# Designing a minibinder against a VOC domain-containing protein

Target, a VOC domain-containing protein: MSRVQLALNVADLEGSVAFYAKLFGTEPAKRRPGYANFAITEPPLKLVLIEGEPGQDTRLDHLGVEVTTTDQVTAATERLREAGLATFEENDTSCCYALQDKVWVHGPGREPWEVYVVKAEADALGKGPAPAEGCCAEDQPTRKW

Starting binder: VRTVTIRLRDDDGNEYVYELELPDEEAERLDPNDPDSIDRMFELLLAALRAAGASSAEIAEARRLFYRRYYN

All structures and binding outcomes here are computed predictions, not measurements.

## The loop after strand 1

Does T3I/D12F favour predicted binding or disfavour it?

Prediction: Neither, it seems. Binder position 3, in strand 1, makes no lasting target contact with either side chain. In the following loop, Phe12 trades the aspartate's salt bridge to target Arg110 for packing against that arginine, and the pose shifts. The starting design remains the baseline.

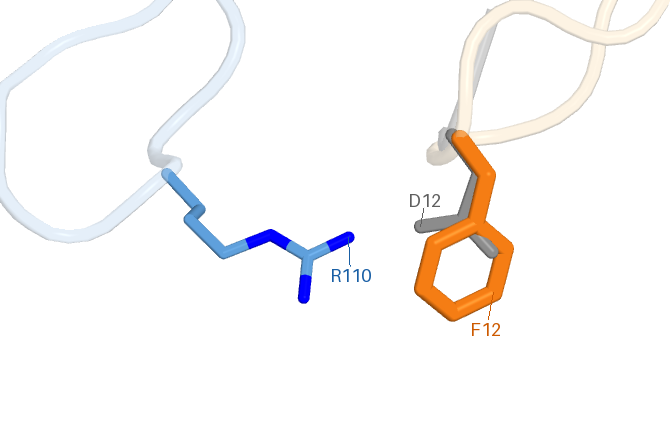
D12F beside target Arg110, with the old binder laid onto the new pose (old side chain gray, new one orange, target residues blue). In every panel, a dashed line is a polar contact in that particular model; the discussion ignores those that don't recur across predictions.

Relative to the baseline, is the D11P variant modelled as a tighter or a looser binder?

Prediction: Neither; affinity is about the same. Binder Asp11 only grazes the target, whereas Pro11 packs on target Trp104 and Pro112 and makes a backbone hydrogen bond to His106. But the pose shifts, and binder Arg63 and Arg64 lose their salt bridges, perhaps cancelling the gain. The baseline stands.

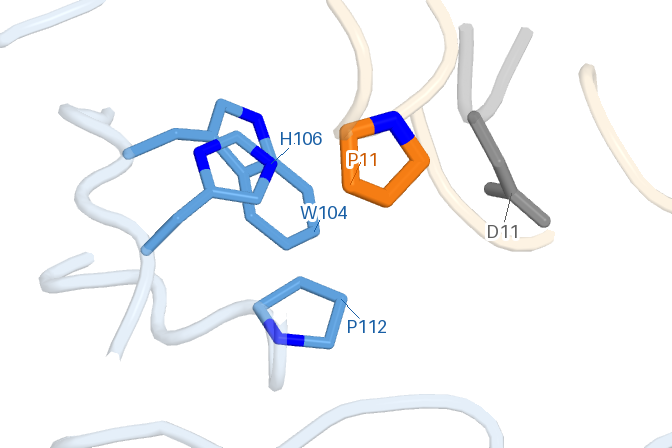
D11P with target Trp104, His106 and Pro112, the old binder laid onto the new pose.

## Helix 2, the C-terminus and the loops

Does F42S/N72Q help or harm predicted binding?

Prediction: It helps. Binder position 42, in helix 2, has no steady target contact before or after. At the C-terminus, Gln72 keeps the backbone hydrogen bonds to target Lys30 and Asn37, loses the bond to Lys102, and packs on Val118 instead of Tyr116. The pose shifts, bringing binder Ser37 and Ile38 against target Trp145. Neither mutation can be credited alone, and both enter the baseline.

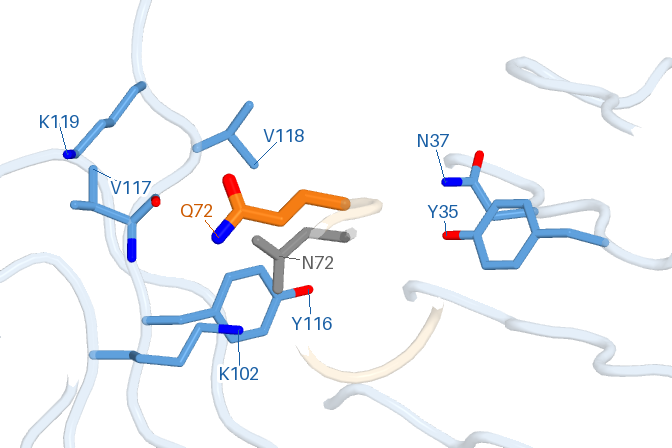
N72Q among target residues including Asn37, Lys102, Tyr116 and Val118.

On this new baseline, does D11P favour predicted binding or disfavour it?

Prediction: It favours it, and Pro11 is kept. Once more a marginal aspartate gives way to a ring that packs on target Trp104 and Pro112, a plausible fit for these largely nonpolar side chains. Binder Asp12 also gains a hydrogen bond to target His106. This mutation made no difference earlier, so its value appears to depend on the surrounding design.

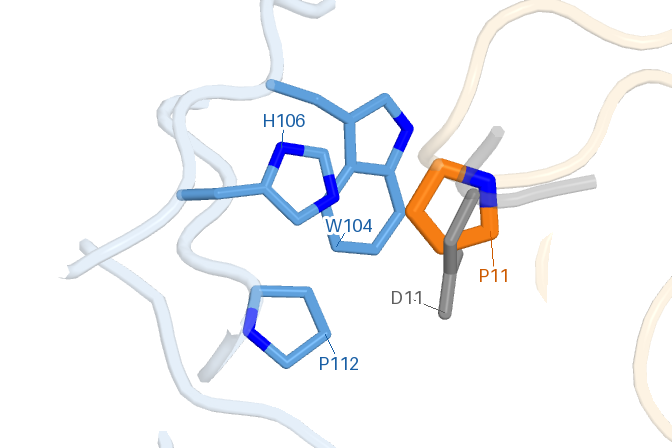
D11P against target Trp104, His106 and Pro112, with the old binder laid onto the new pose.

Is the N33R/Y70R variant expected to bind more tightly or more loosely than the baseline?

Prediction: Far more loosely, and it is dropped. In the baseline, binder loop residue Asn33 hydrogen-bonds to target Lys119, while Tyr70 in helix 3 both packs on and hydrogen-bonds to target Trp145. The variant has no reliable pose. Placing a positive charge near a lysine and removing an aromatic partner of tryptophan are both plausible causes.

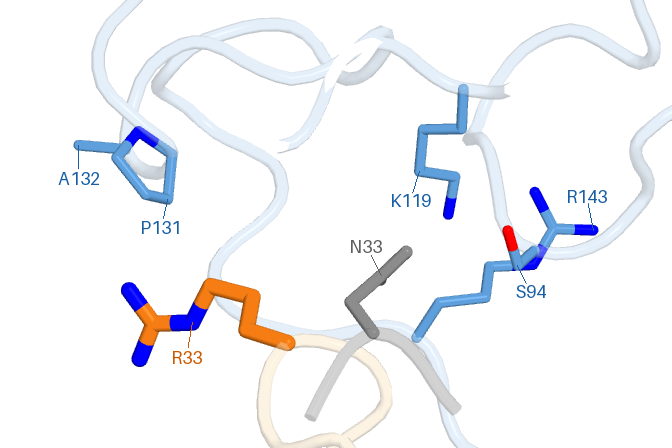
N33R near target Lys119 and Arg143, with the variant laid onto the earlier design's pose.

Does D39Y help or harm binding in the model?

Prediction: It harms it greatly. Binder Asp39, in helix 2, forms a salt bridge with target Arg32; the uncharged Tyr39 packs on target Pro33 instead. New packing elsewhere on target Trp145 does not compensate, which suggests that the charge pair matters. Asp39 stays.

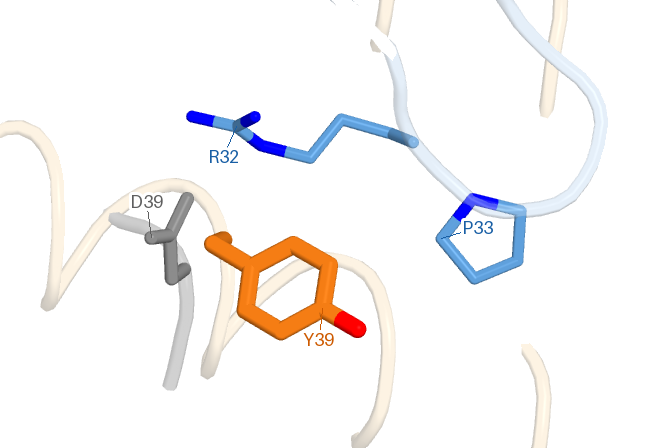
D39Y beside target Arg32 and Pro33.

## Helix 3 and the loops

Does D12F/Y67A favour or disfavour computed binding?

Prediction: It favours it, and both mutations are kept. Binder Phe12 gives up polar bonds to target His106 and Arg110 but packs on both, and on Pro112. In helix 3, Tyr67 lay against target Arg32, Pro33 and Tyr35; the small Ala67 packs on Ile50. A better-covered loop patch or a closer-seated helix could explain the gain, but this variant cannot separate them.

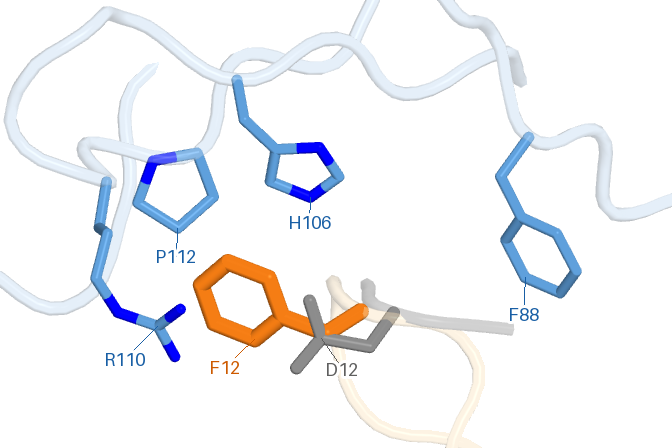
D12F with target Phe88, His106, Arg110 and Pro112.

Compared with the baseline, is P32I/R63M predicted to be tighter or looser?

Prediction: Much looser, so neither mutation is kept. Binder loop residue Pro32 packs on target Arg143 and Trp145, and Arg63 in helix 3 forms a salt bridge with target Glu51. No dependable pose emerges for the variant. Isoleucine lacks proline's backbone restraint and methionine lacks arginine's charge, so either could be responsible.

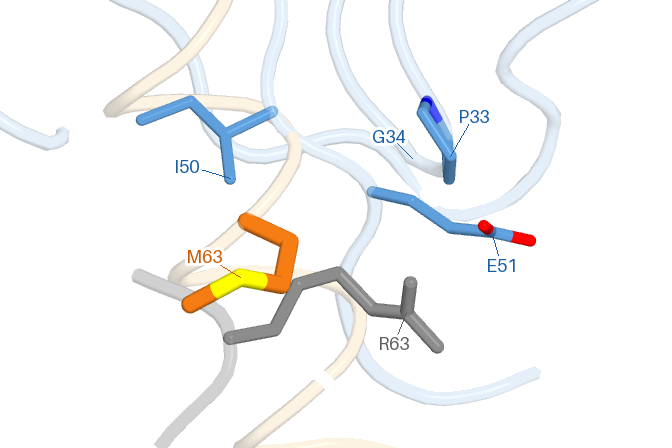
R63M near target Ile50 and Glu51, with the variant laid onto the earlier design's pose.

Is P11D/F12D expected to help binding or harm it?

Prediction: It harms it. Binder Asp12 recovers its salt bridge with target Arg110, but Asp11 makes only glancing contact, and the pair's packing on target Trp104, His106 and Pro112 is lost. This patch seems to prefer two nonpolar rings to two carboxylates, which are costly to remove from water. Pro11 and Phe12 stay.

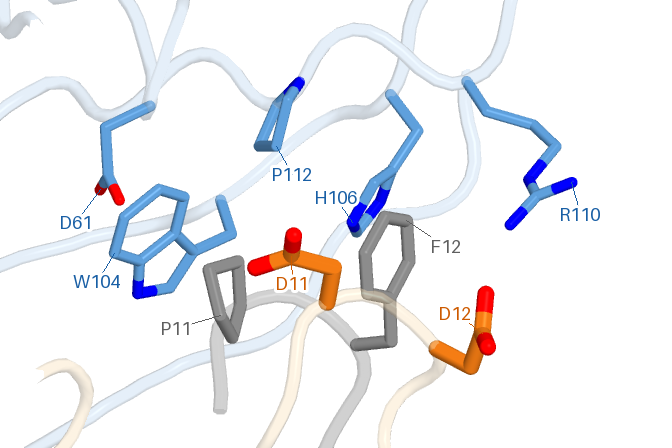
P11D and F12D with target Asp61, Trp104, His106, Arg110 and Pro112.

Does P11N/A67T favour predicted binding or disfavour it?

Prediction: It strongly disfavours it, and the baseline holds. Binder Asn11 still reaches target Trp104 and His106, but both it and Phe12 lose hold of target Pro112. Thr67 packs on target Tyr35 in place of Ile50. The loop may miss proline's rigidity, or the branched threonine may suit helix 3 poorly.

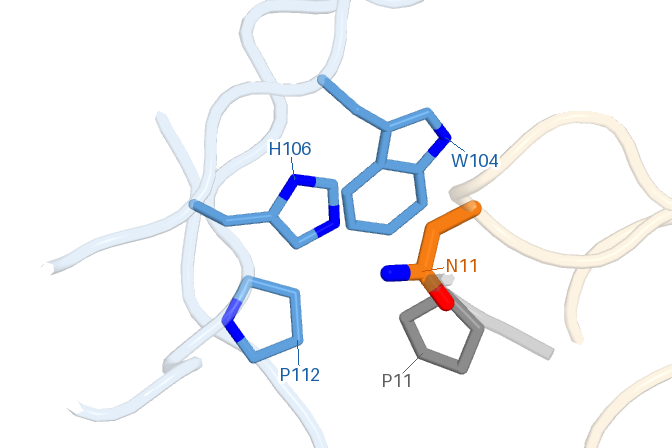
P11N beside target Trp104, His106 and Pro112.

Is the A57V/R69V variant modelled as tighter or looser than the baseline?

Prediction: Looser, and it is set aside. In binder helix 3, Val57 packs on target Glu53, which alanine hardly reached, but neighbouring Ser56 loses its hydrogen bond to that glutamate. Val69 forfeits the arginine's salt bridge with target Asp92 and finds no steady partner. Valine probably serves these acidic sites poorly, and it also tends to destabilise helices.

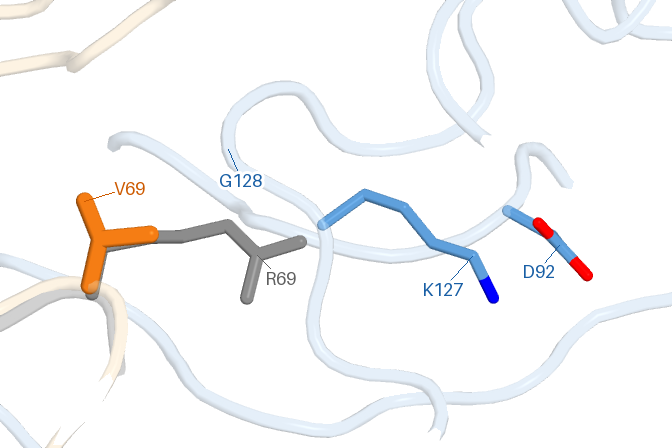
R69V with target Asp92, Lys127 and Gly128.

## Strand 1 and the helices

Does T5E/D31T help or harm modelled binding?

Prediction: It helps, and both mutations join the baseline. In binder strand 1, Thr5 only brushed target Trp145, whereas Glu5 makes backbone-to-backbone hydrogen bonds with target Arg143 and Trp145. Binder Arg2 and Thr3 also engage the target's C-terminal tail, while loop position 31 remains peripheral. The tail appears to pair with strand 1, though backbone bonds do not reveal why these side chains encourage it.

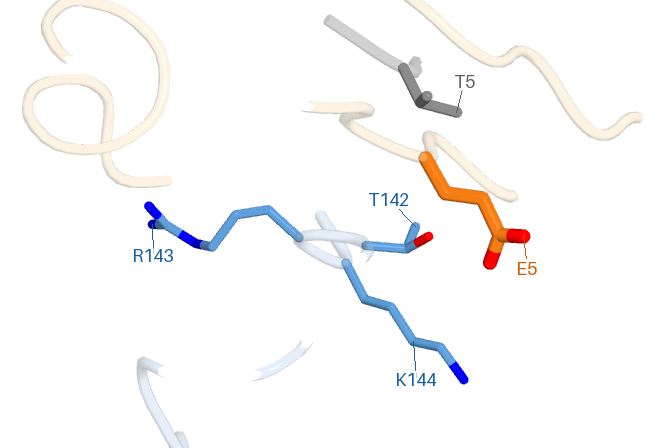
T5E alongside target Thr142, Arg143 and Lys144.

Does I59V favour or disfavour binding in the model?

Prediction: Neither, it seems. Binder position 59, in helix 3, has no steady target contact as isoleucine or valine, so removing one carbon probably matters little to the interface. Ile59 stays.

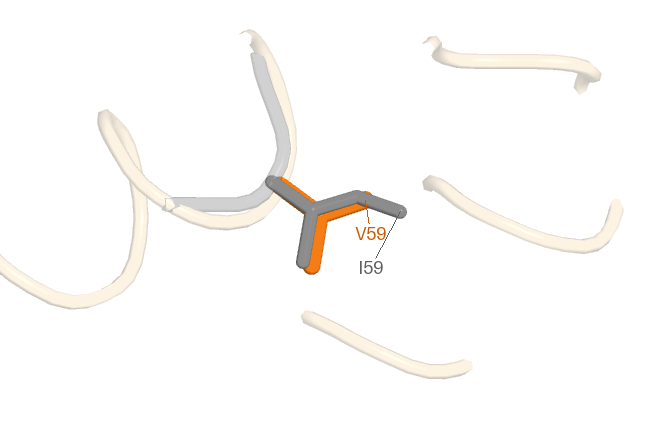
I59V, with no target residue close enough to be drawn.

Relative to the baseline, is T3I predicted to be tighter or looser?

Prediction: Neither; affinity roughly matches. Binder Thr3 and Ile3 both pack on target Thr142 and pair their backbone with target Arg143. Both are branched residues comfortable in a strand, and the threonine hydroxyl appears dispensable. The baseline keeps Thr3.

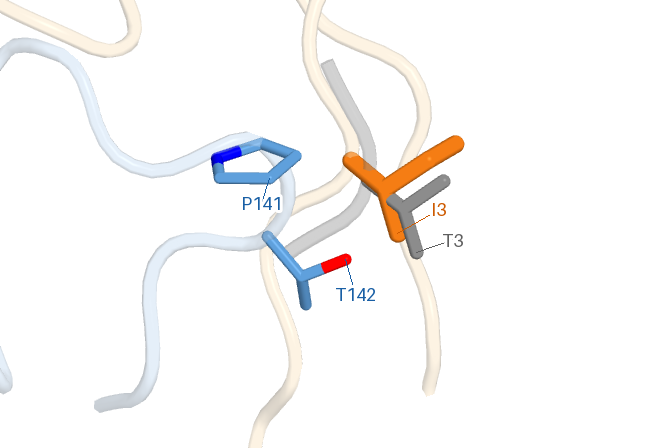
T3I beside target Pro141 and Thr142.

Is R9F/I59V expected to help binding or harm it?

Prediction: Neither, really, and the baseline is unchanged. In binder strand 1, Arg9 packs on target Glu90 without a salt bridge, so it may have little to lose. Phe9 keeps that packing and adds target Phe88, for no evident gain. Val59 again lies clear of the target.

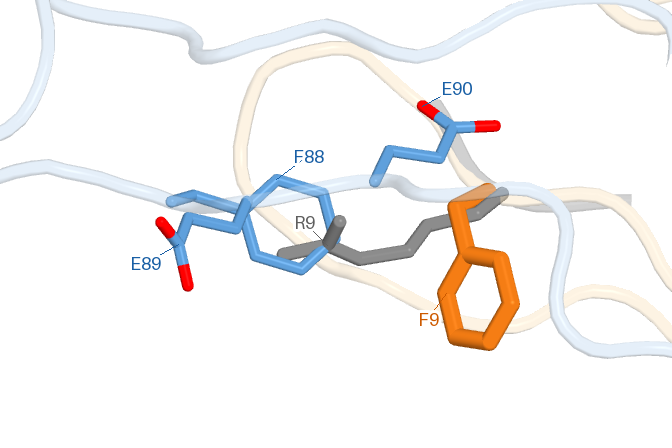
R9F with target Phe88, Glu89 and Glu90.

Does R7P favour computed binding or disfavour it?

Prediction: It heavily disfavours it. Neither residue at binder position 7 holds a steady target contact, yet binder Arg2 loses its hydrogen bonds to the tail and Thr3 leaves target Thr142. Proline has no backbone NH and probably distorts strand 1, disturbing contacts several residues away. Arg7 stays.

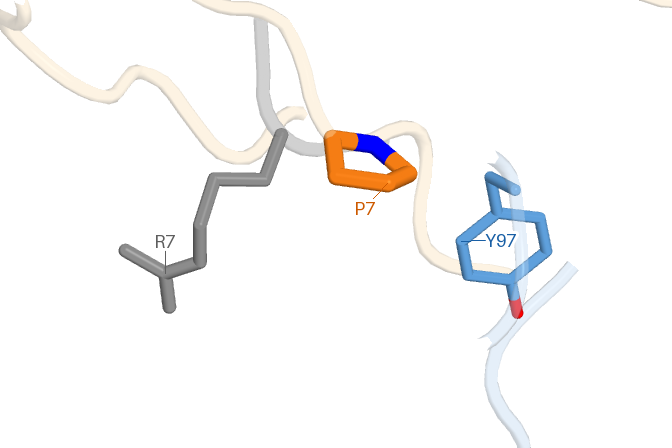
R7P near target Tyr97.

Is the R2A/E43R variant modelled as a tighter or a looser binder than the baseline?

Prediction: Far looser, and it is discarded. Binder Arg2 hydrogen-bonds to the backbone of target Glu138 and Gln140; Ala2 cannot do the same, though it removes a positive charge near target Arg143. In helix 2, Arg43 packs on target Pro33, where glutamate had no steady contact. Losing the grip on the tail is a plausible cause, but the accompanying charge reversal could contribute.

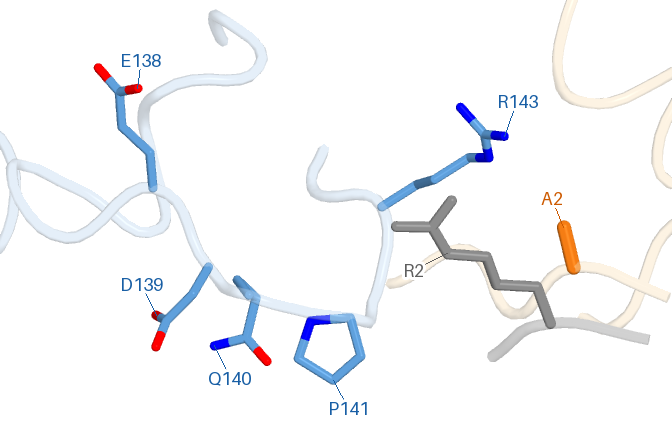
R2A with target residues Glu138 to Pro141 and Arg143.

Does E28D/E43R help or harm predicted binding?

Prediction: It harms it, so the baseline stands. Binder position 28, in helix 1, only skims target Arg143 with either acid, and Arg43 again packs on target Pro33. Binder Arg2 and Thr3 lose contacts with the tail, which these local changes do not explain. Both variants carrying E43R fare worse, casting suspicion on it without isolating it.

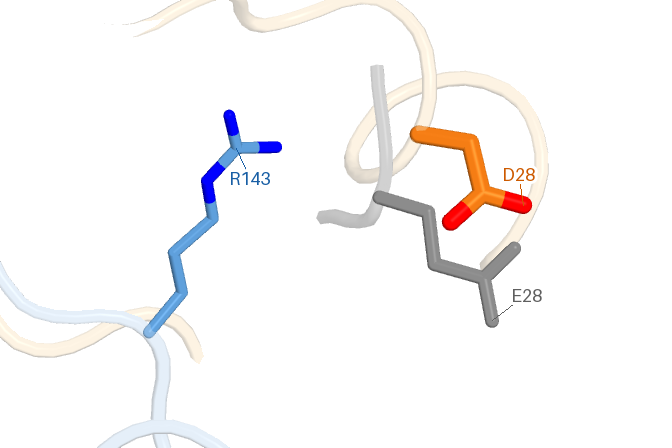
E28D near target Arg143.

## The whole interface

The best design carries T5E, D11P, D12F, D31T, F42S, Y67A and N72Q. It is predicted to bind far better than the starting design, with a confidently modelled interface.

Final binder: VRTVEIRLRDPFGNEYVYELELPDEEAERLTPNDPDSIDRMSELLLAALRAAGASSAEIAEARRLFARRYYQ

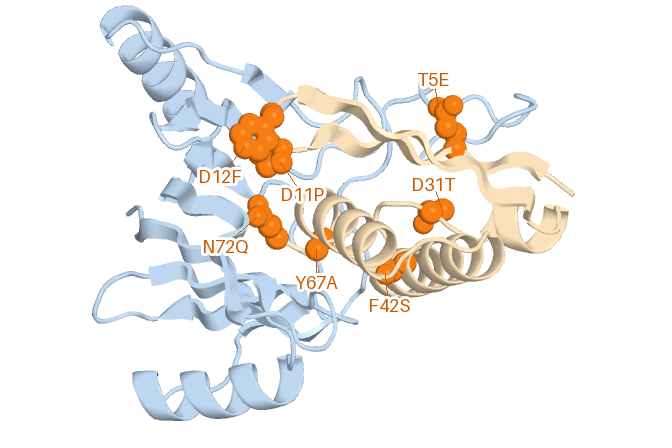
The final complex, with the target pale blue, the binder pale orange and side chains that differ from the start as orange spheres.

What does this target want from a binder? The predictions favour an unbroken strand 1 that pairs with the target's tail through binder positions 3 and 5, with Arg2 reaching the tail's backbone. Binder Val4, Pro32, Ile38, Met41 and Tyr70 surround target Trp145 with nonpolar and aromatic surface. On the patch formed by target Trp104, His106, Arg110 and Pro112, the favoured binder residues are a rigid proline at 11 and an aromatic ring at 12.

Elsewhere the predictions favour complementary charge: binder Asp39 against target Arg32, and binder Arg64, Arg68 and Arg69 against target Asp61 and Asp92, with binder Arg63 beside target Glu51. A small Ala67 and a polar Gln72 suit the best design, although each arrived with another mutation. Binder positions 3, 9 and 59 tolerate the nonpolar replacements tried.

The predictions argue against proline within strand 1, tyrosine in place of Asp39, and a pair of acids at 11 and 12. With less certainty, since these mutations came in pairs, they also argue against removing binder Arg2, Pro32, Arg63, Arg69 or Tyr70, placing arginine at 33 or 43, and combining Asn11 with Thr67.